# Nanobody mutations against a LAGLIDADG homing endonuclease domain-containing protein

Target, a homing endonuclease LAGLIDADG domain-containing protein: MVLVLKYNLKLKIMGTTVGNILLSYDIKNKHNDVKEGLQELGYLDHFNFKGETKIYYLPNTTLWHSKKSSNQAMSDLKSVCRNCNVTLEKGIVVKATEFVSI

Starting nanobody, numbered sequentially along the chain: QVQLVESGGGVVQAGGSLRLSCAASGSISSAKYVAWYRQAPGNVRRLVAAIYKRFDLINYEDSVRGRFTISRDNAENTVSLQMNSLKPEDTAIYYCNVYNFDSRTRTTTESWGQGTQVTVSS

Predicted starting complex, target first:
């Protein structure tokens, strides 16, 4: 119990830095609605590496944003799921410093 | 892509008010969102307030909730930010932002203004 409380407090404190934010989630249905809702909030399902023209698409249920904090991104994910009337079963948001993709 | 011009910035005493305005060169009625961001010295640009079309959702940064009000006027192609009860920590360059996403073509367009300085003295 104490360890869980400490980790939760640190996550809330650390979640305010704005940067490259990657989110991923599990929901039972309405995947297209949730994805489009997030895209309309500015999240992207793709990227390219600097100096390259090839476009890389993220896995389904994974999107990113270049100008959000982890707290804001989690709030956006919850809001989209609520407005789509779907339960967010699992969600994670991380601030990324580099990408590797196929 | 529309051009955006902010106005209404300036120097104001703590506790005061300012109204920022953003004029768009064309229609913004179909935009997926309109927003204000701000950037304080030495910091990254961060969201202050946004109006999202899809859900009729208005979102505010926690530190400005209850003090700032974002609005849009589609007939005048303007986005506004009413800022009340201003604090020294609100000092920043404020940027207007308009975003569109076309799901048919999977294209995004994003426009930014040049920014307007807001300085709140204690």
């Amino acid at each position: 119990m104490v360890l869980v409380l400490k980790y939760n407090l640190k996550l809330k404190i650390m979640g305010t830095t704005v940067g490259n934010i990657l989110l991923s989630y599990d929901i039972k249905n309405k995947h297209n609605d949730v994805k489009e809702g997030l895209q309309e909030l500015g999240y992207l399902d793709h990227f390219n590496f600097k100096g390259e023209t090839k476009i890389y698409y993220l896995p389904n249920t994974t999107l990113w944003h270049s100008k959000k904090s982890s707290n804001q991104a989690m709030s956006d994910l919850k809001s989209v799921c609520r407005n789509c009337n779907v339960t967010l079963e699992k969600g994670i948001v991380v601030k990324a410093t580099e990408f590797v993709s196929i | 892509q529309v051009q955006l011009v902010e106005s209404g910035g300036g120097v104001v005493q703590a506790g005061g008010s300012l109204r920022l305005s953003c004029a768009a060169s064309g229609s913004i009625s179909s935009a997926k969102y309109v927003a204000w961001y701000r950037q304080a010295p030495g910091n990254v640009r961060r969201l202050v307030a946004a109006i999202y079309k899809r859900f009729d959702l208005i979102n505010y940064e926690d530190s400005v909730r209850g003090r700032f009000t974002i609005s849009r006027d589609n007939a005048e192609n303007t986005v506004s930010l009413q800022m009340n009860s201003l604090k020294p920590e609100d000092t920043a360059i404020y940027y207007c932002n308009v975003y569109n996403f076309d799901s048919r073509t999977r294209t995004t367009t994003e426009s930014w203004g040049q920014g307007t300085q807001v300085t709140v003295s204690s």

All structures and outcomes below are predictions from a structural model and have not been verified by experiment.

## Trial 1

R54E/Y99R was predicted to impair binding severely. In the starting nanobody, R54 in CDR2 formed salt bridges with E36 and E40 on a target helix, while Y99 in CDR3 hydrogen-bonded to the backbone of target Q39 and lay against E40 and G42. The variant could not be placed reliably. Glutamate facing an acidic surface was a plausible cause, but losing the aromatic ring may also have mattered.

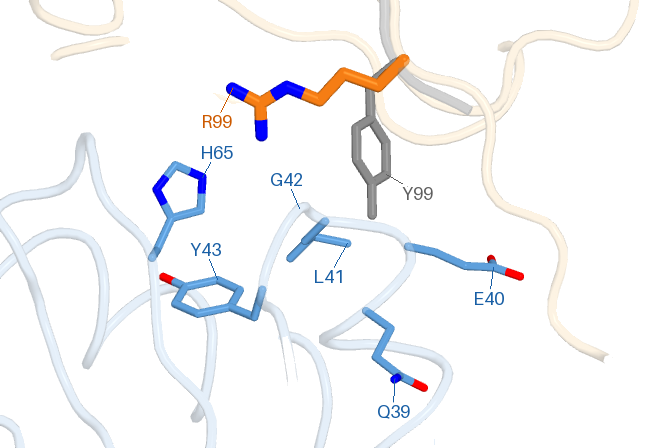
Y99R overlaid on the earlier pose near target Q39, E40 and G42, with the old side chain in gray, the new one in orange and target residues in blue. These views use one predicted model apiece and draw its polar contacts as dashes; a bond that most other predictions lack is treated as absent in the text.

## Trial 2

K32H, in CDR1, weakened predicted binding. Histidine still touched target E40 but lost the salt bridge made by lysine. Being shorter and mostly uncharged at neutral pH, it was probably a poorer partner for the carboxylate.

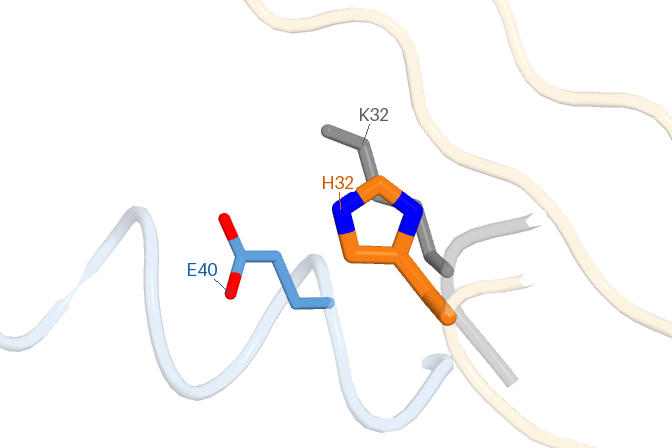
K32H beside target E40.

## Trial 3

With Y52F, the modelled interface deteriorated sharply. The CDR2 tyrosine had rested against target L41 and hydrogen-bonded to K68, whereas the variant had no dependable pose. Phenylalanine lacks only the hydroxyl, which suggested that the bond to K68 was important.

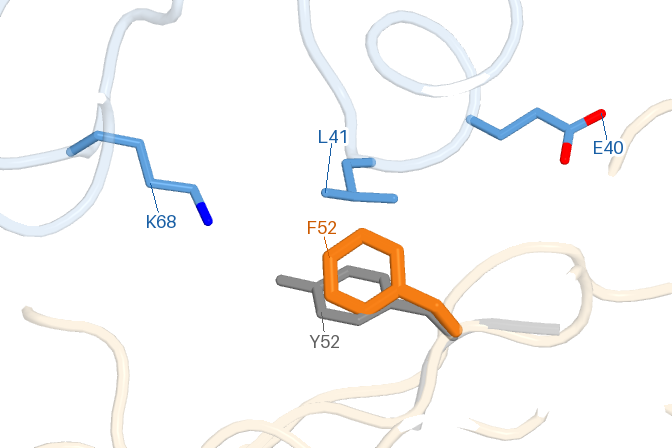
Y52F overlaid on the earlier pose near target E40, L41 and K68.

## Trial 4

E110D left predicted binding essentially unchanged. Neither acidic side chain made lasting contact with the target from this CDR3 position, so shortening it probably mattered little. The starting sequence remained the best design so far.

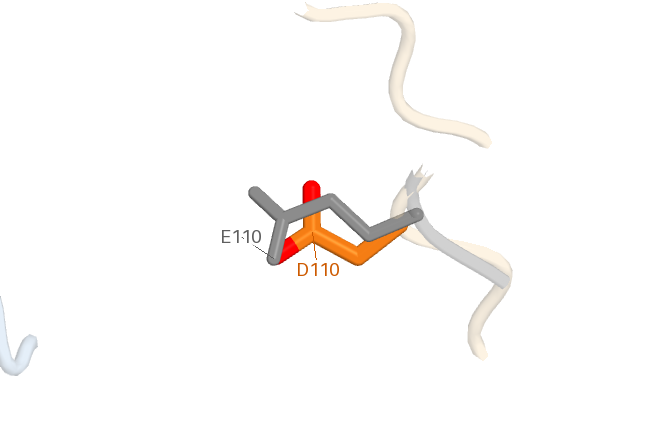
E110D, with no target residue close enough to be drawn.

## Trial 5

S103K/T108V made the nanobody much less likely to bind, by the model. These CDR3 residues had only grazed the target, S103 at E36 and T108 at L44, yet the variant had no well-defined placement. Such light contacts did not explain the loss, and the pair did not reveal which mutation was responsible.

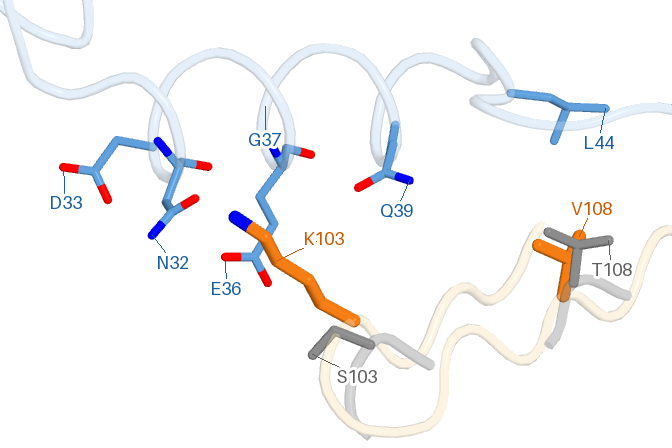
S103K/T108V overlaid on the earlier pose near target E36 and L44.

## Trial 6

Y99F/T107K improved the modelled interface and became the best design so far. F99 stayed against target G42 but gave up the tyrosine's hydrogen bond to the Q39 backbone and its contact with E40. Position 107, also in CDR3, had no persistent target contact as either threonine or lysine. The hydroxyl at 99 thus appeared dispensable, although these contacts did not account for the gain and neither mutation could be credited alone.

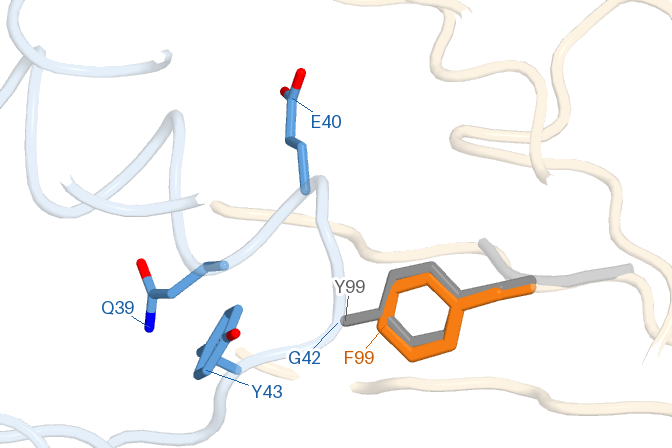
Y99F near target Q39, E40 and G42.

## Trial 7

S103K on its own scored far below the best design so far, in which S103 touched and hydrogen-bonded to target E36. Lysine kept the contact and replaced the hydrogen bond with a salt bridge. Despite the complementary charge, a long, flexible side chain apparently suited this spot less well than a small hydroxyl. This mutation may also have been enough to cause the loss in trial 5.

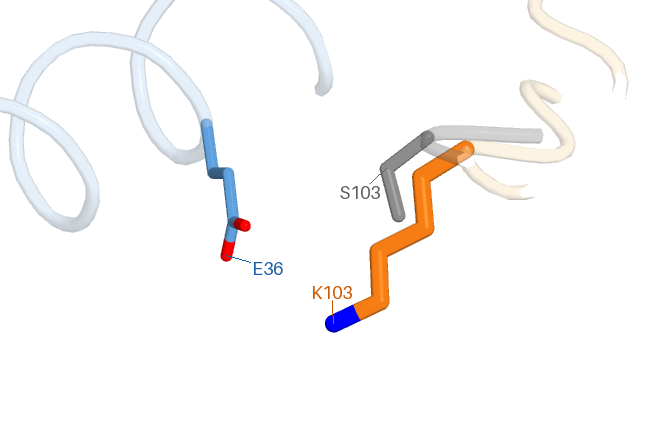
S103K beside target E36.

## Trial 8

Predicted binding was much weaker with F101K/S103D, and the model found no reliable pose. The pair removed the CDR3 ring that lay against target Q39 and put a carboxylate where serine had bonded to E36. Lost packing, repulsion between the acids, or both could have been responsible.

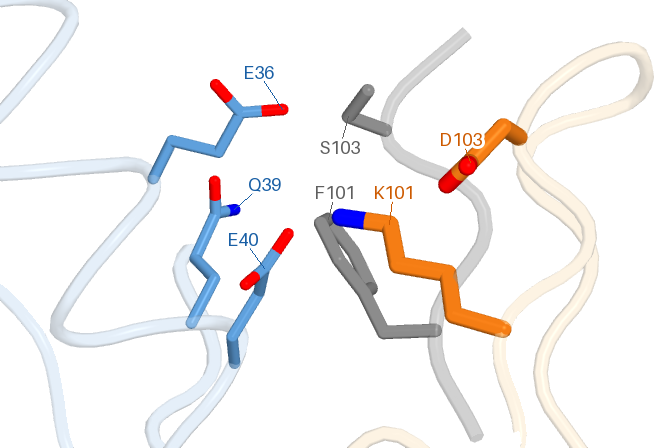
F101K/S103D overlaid on the earlier pose near target E36, Q39 and E40.

## Trial 9

R54L/F99H was predicted to impair binding greatly. Leucine could not reproduce the salt bridges from R54 to target E36 and E40, and histidine offered a smaller, more polar ring in place of the one on G42. The variant's position on the target was uncertain. As in trial 1, positions 54 and 99 changed together, so their effects could not be separated.

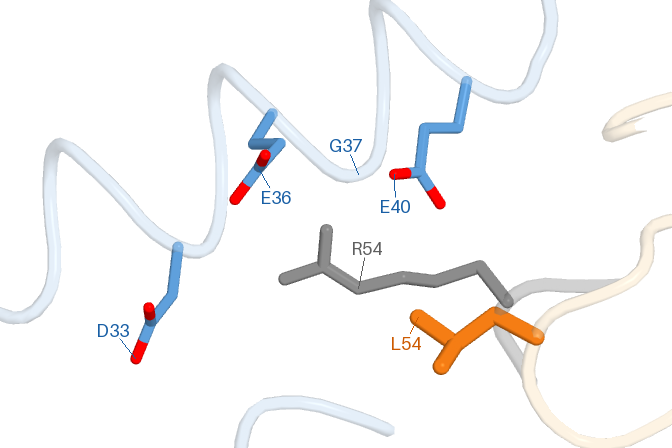
R54L overlaid on the earlier pose near target E36, G37 and E40.

## Trial 10

F101L/T108D scored far below the best design so far and gave no trustworthy pose. Leucine kept position 101 hydrophobic but lacked the flat face that had met target Q39. Aspartate brought a charge to where T108 had brushed the nonpolar target L44. Either change could have been unfavorable.

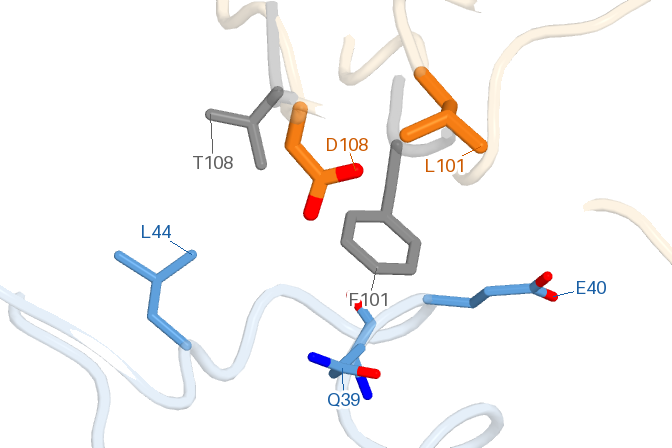
F101L/T108D overlaid on the earlier pose near target Q39, E40 and L44.

## Trial 11

R106K, in CDR3, caused a large deterioration of the modelled interface. Arginine had formed a salt bridge with target D45 and leaned on Y57, despite the like charge of target K35 nearby. Lysine held no stable contact, and binder F55 shifted from target C84 to L41. Charge alone therefore seemed insufficient, and the reach and flat guanidinium group of arginine probably let it engage both loop residues.

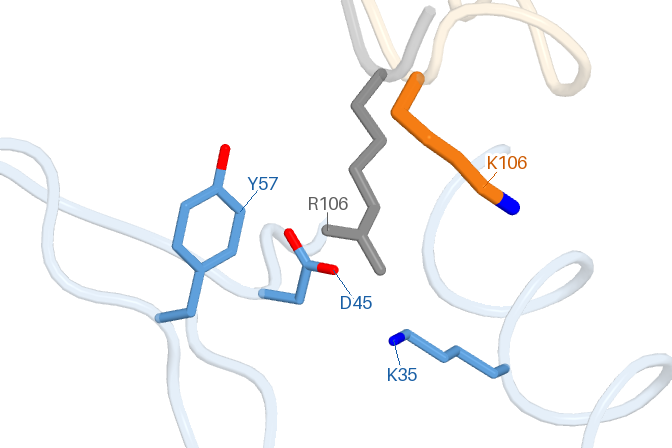
R106K near target K35, D45 and Y57.

## Trial 12

Y52F/F99Y left the design far less likely to bind, by the model, with no settled pose. It restored the original tyrosine at 99 while removing the hydroxyl that bonded to target K68. Since Y52F alone had been strongly unfavorable in trial 3, it was the likelier cause, and a hydroxyl at 99 did not compensate.

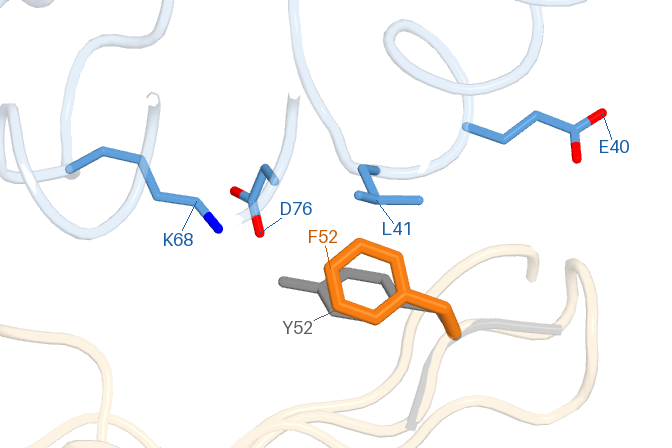
Y52F overlaid on the earlier pose near target L41 and K68.

## Trial 13

F55S weakened predicted binding drastically. This CDR2 ring had bridged target G37 on the acidic helix and V80, N83 and C84 on another helical stretch. The serine variant could not be positioned with confidence, probably because a small polar side chain left this largely nonpolar patch unfilled.

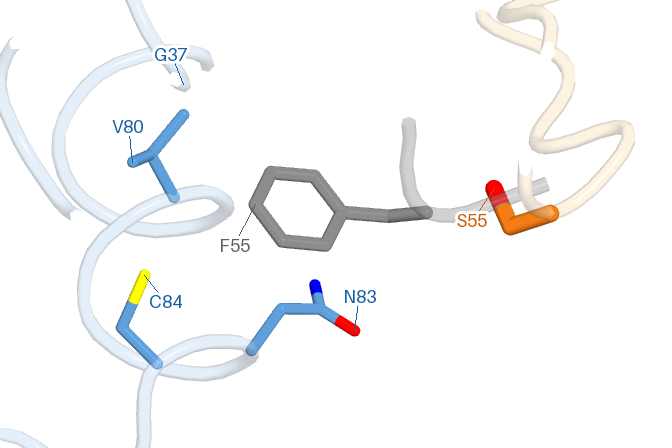
F55S overlaid on the earlier pose near target G37, V80, N83 and C84.

## Trial 14

I58P was predicted to improve binding and joined Y99F/T107K in the best design so far. Neither isoleucine nor proline made sustained contact with the target, but nearby CDR2 residues rearranged. R54 gained packing and hydrogen bonding with target N83, giving up its salt bridge to E36 and its packing on E40 while keeping the E40 salt bridge. F55 exchanged target C84 for L41. Proline restricts the backbone and may have held the loop in a more favorable shape. The F55 shift alone was an unlikely explanation, since it also occurred in trial 11.

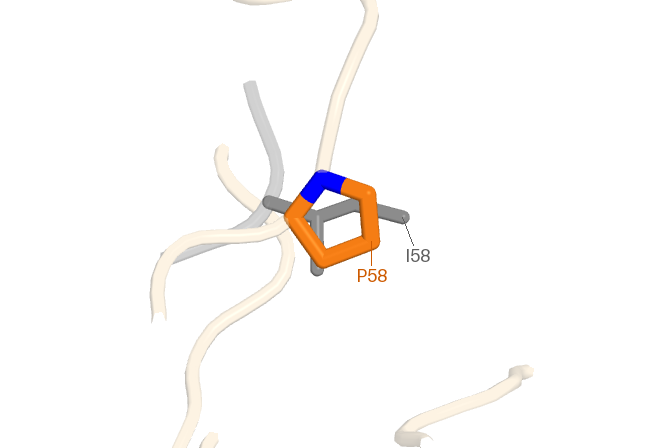
I58P, with no target residue close enough to be drawn.

## Trial 15

Y52R/F55R scored far below the best design so far, and no convincing pose emerged. Both lost rings had touched target L41, with Y52 also bonding to K68 and F55 covering S79, V80 and N83. Arginines would have placed charge on a hydrophobic surface and near the positive K68, although their separate effects were not resolved.

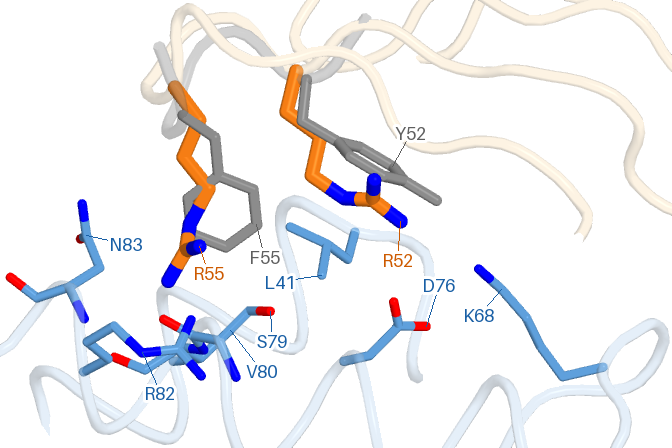
Y52R/F55R overlaid on the earlier pose near target L41, K68, V80 and N83.

## Trial 16

With Y33N/F101P, predicted binding was much weaker. In CDR1, N33 traded the tyrosine's packing on target L41 for a hydrogen bond to the E40 backbone, and in CDR3, P101 touched E40 instead of Q39. Binder S103 left target E36 for Q39, and binder K32 no longer packed against E40. The new contacts apparently did not make up for the lost rings and disturbed neighbors, but neither mutation was tested alone.

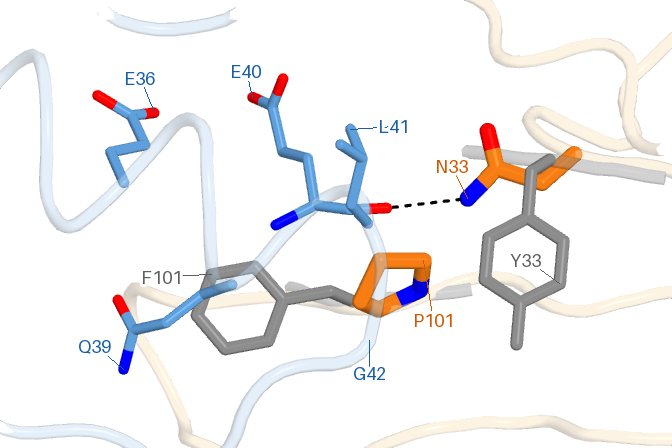
Y33N/F101P near target E36, Q39, E40 and L41.

## Final design and target preferences

The best design overall carried I58P/Y99F/T107K. It scored far above the starting nanobody, and its interface was predicted with confidence.

Final sequence: QVQLVESGGGVVQAGGSLRLSCAASGSISSAKYVAWYRQAPGNVRRLVAAIYKRFDLPNYEDSVRGRFTISRDNAENTVSLQMNSLKPEDTAIYYCNVFNFDSRTRKTTESWGQGTQVTVSS

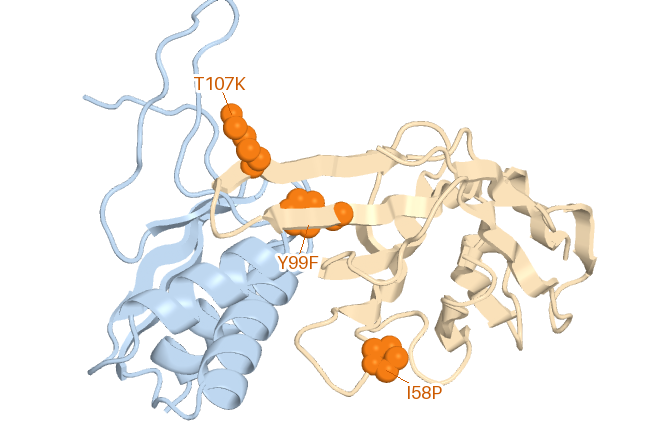
The final complex, with the target in pale blue, the nanobody in pale orange and the side chains that differ from the start as orange spheres.

The predictions favored a binder that combined positive charge toward target E40 with aromatic cover around L41. Single mutations supported lysine at binder position 32 for E40, tyrosine at 52 for L41 and K68, and a large hydrophobic ring at 55 for the surface spanning L41, S79, V80 and N83. They also favored a small hydrogen-bonding serine at 103 for target E36, arginine at 106 for D45 and Y57, and proline at 58, which seemed to act through loop shape.

The case for binder R54 (on target E40 and N83), Y33 (on L41), F99 (on E40 and G42) and F101 (on Q39) was less direct, as these positions changed only in pairs. The framework contacts were never varied: binder Y37 and W112 on target K67, V44 and R46 on V18, and R46 on the T16 backbone.

By the model, the changes to avoid were removing interface rings, stripping the hydroxyl from Y52 and, less certainly, pointing acids at target E36 or E40. Charge matching alone was a poor guide, since lysine was strongly disfavored at both 103 and 106 despite an acidic partner nearby.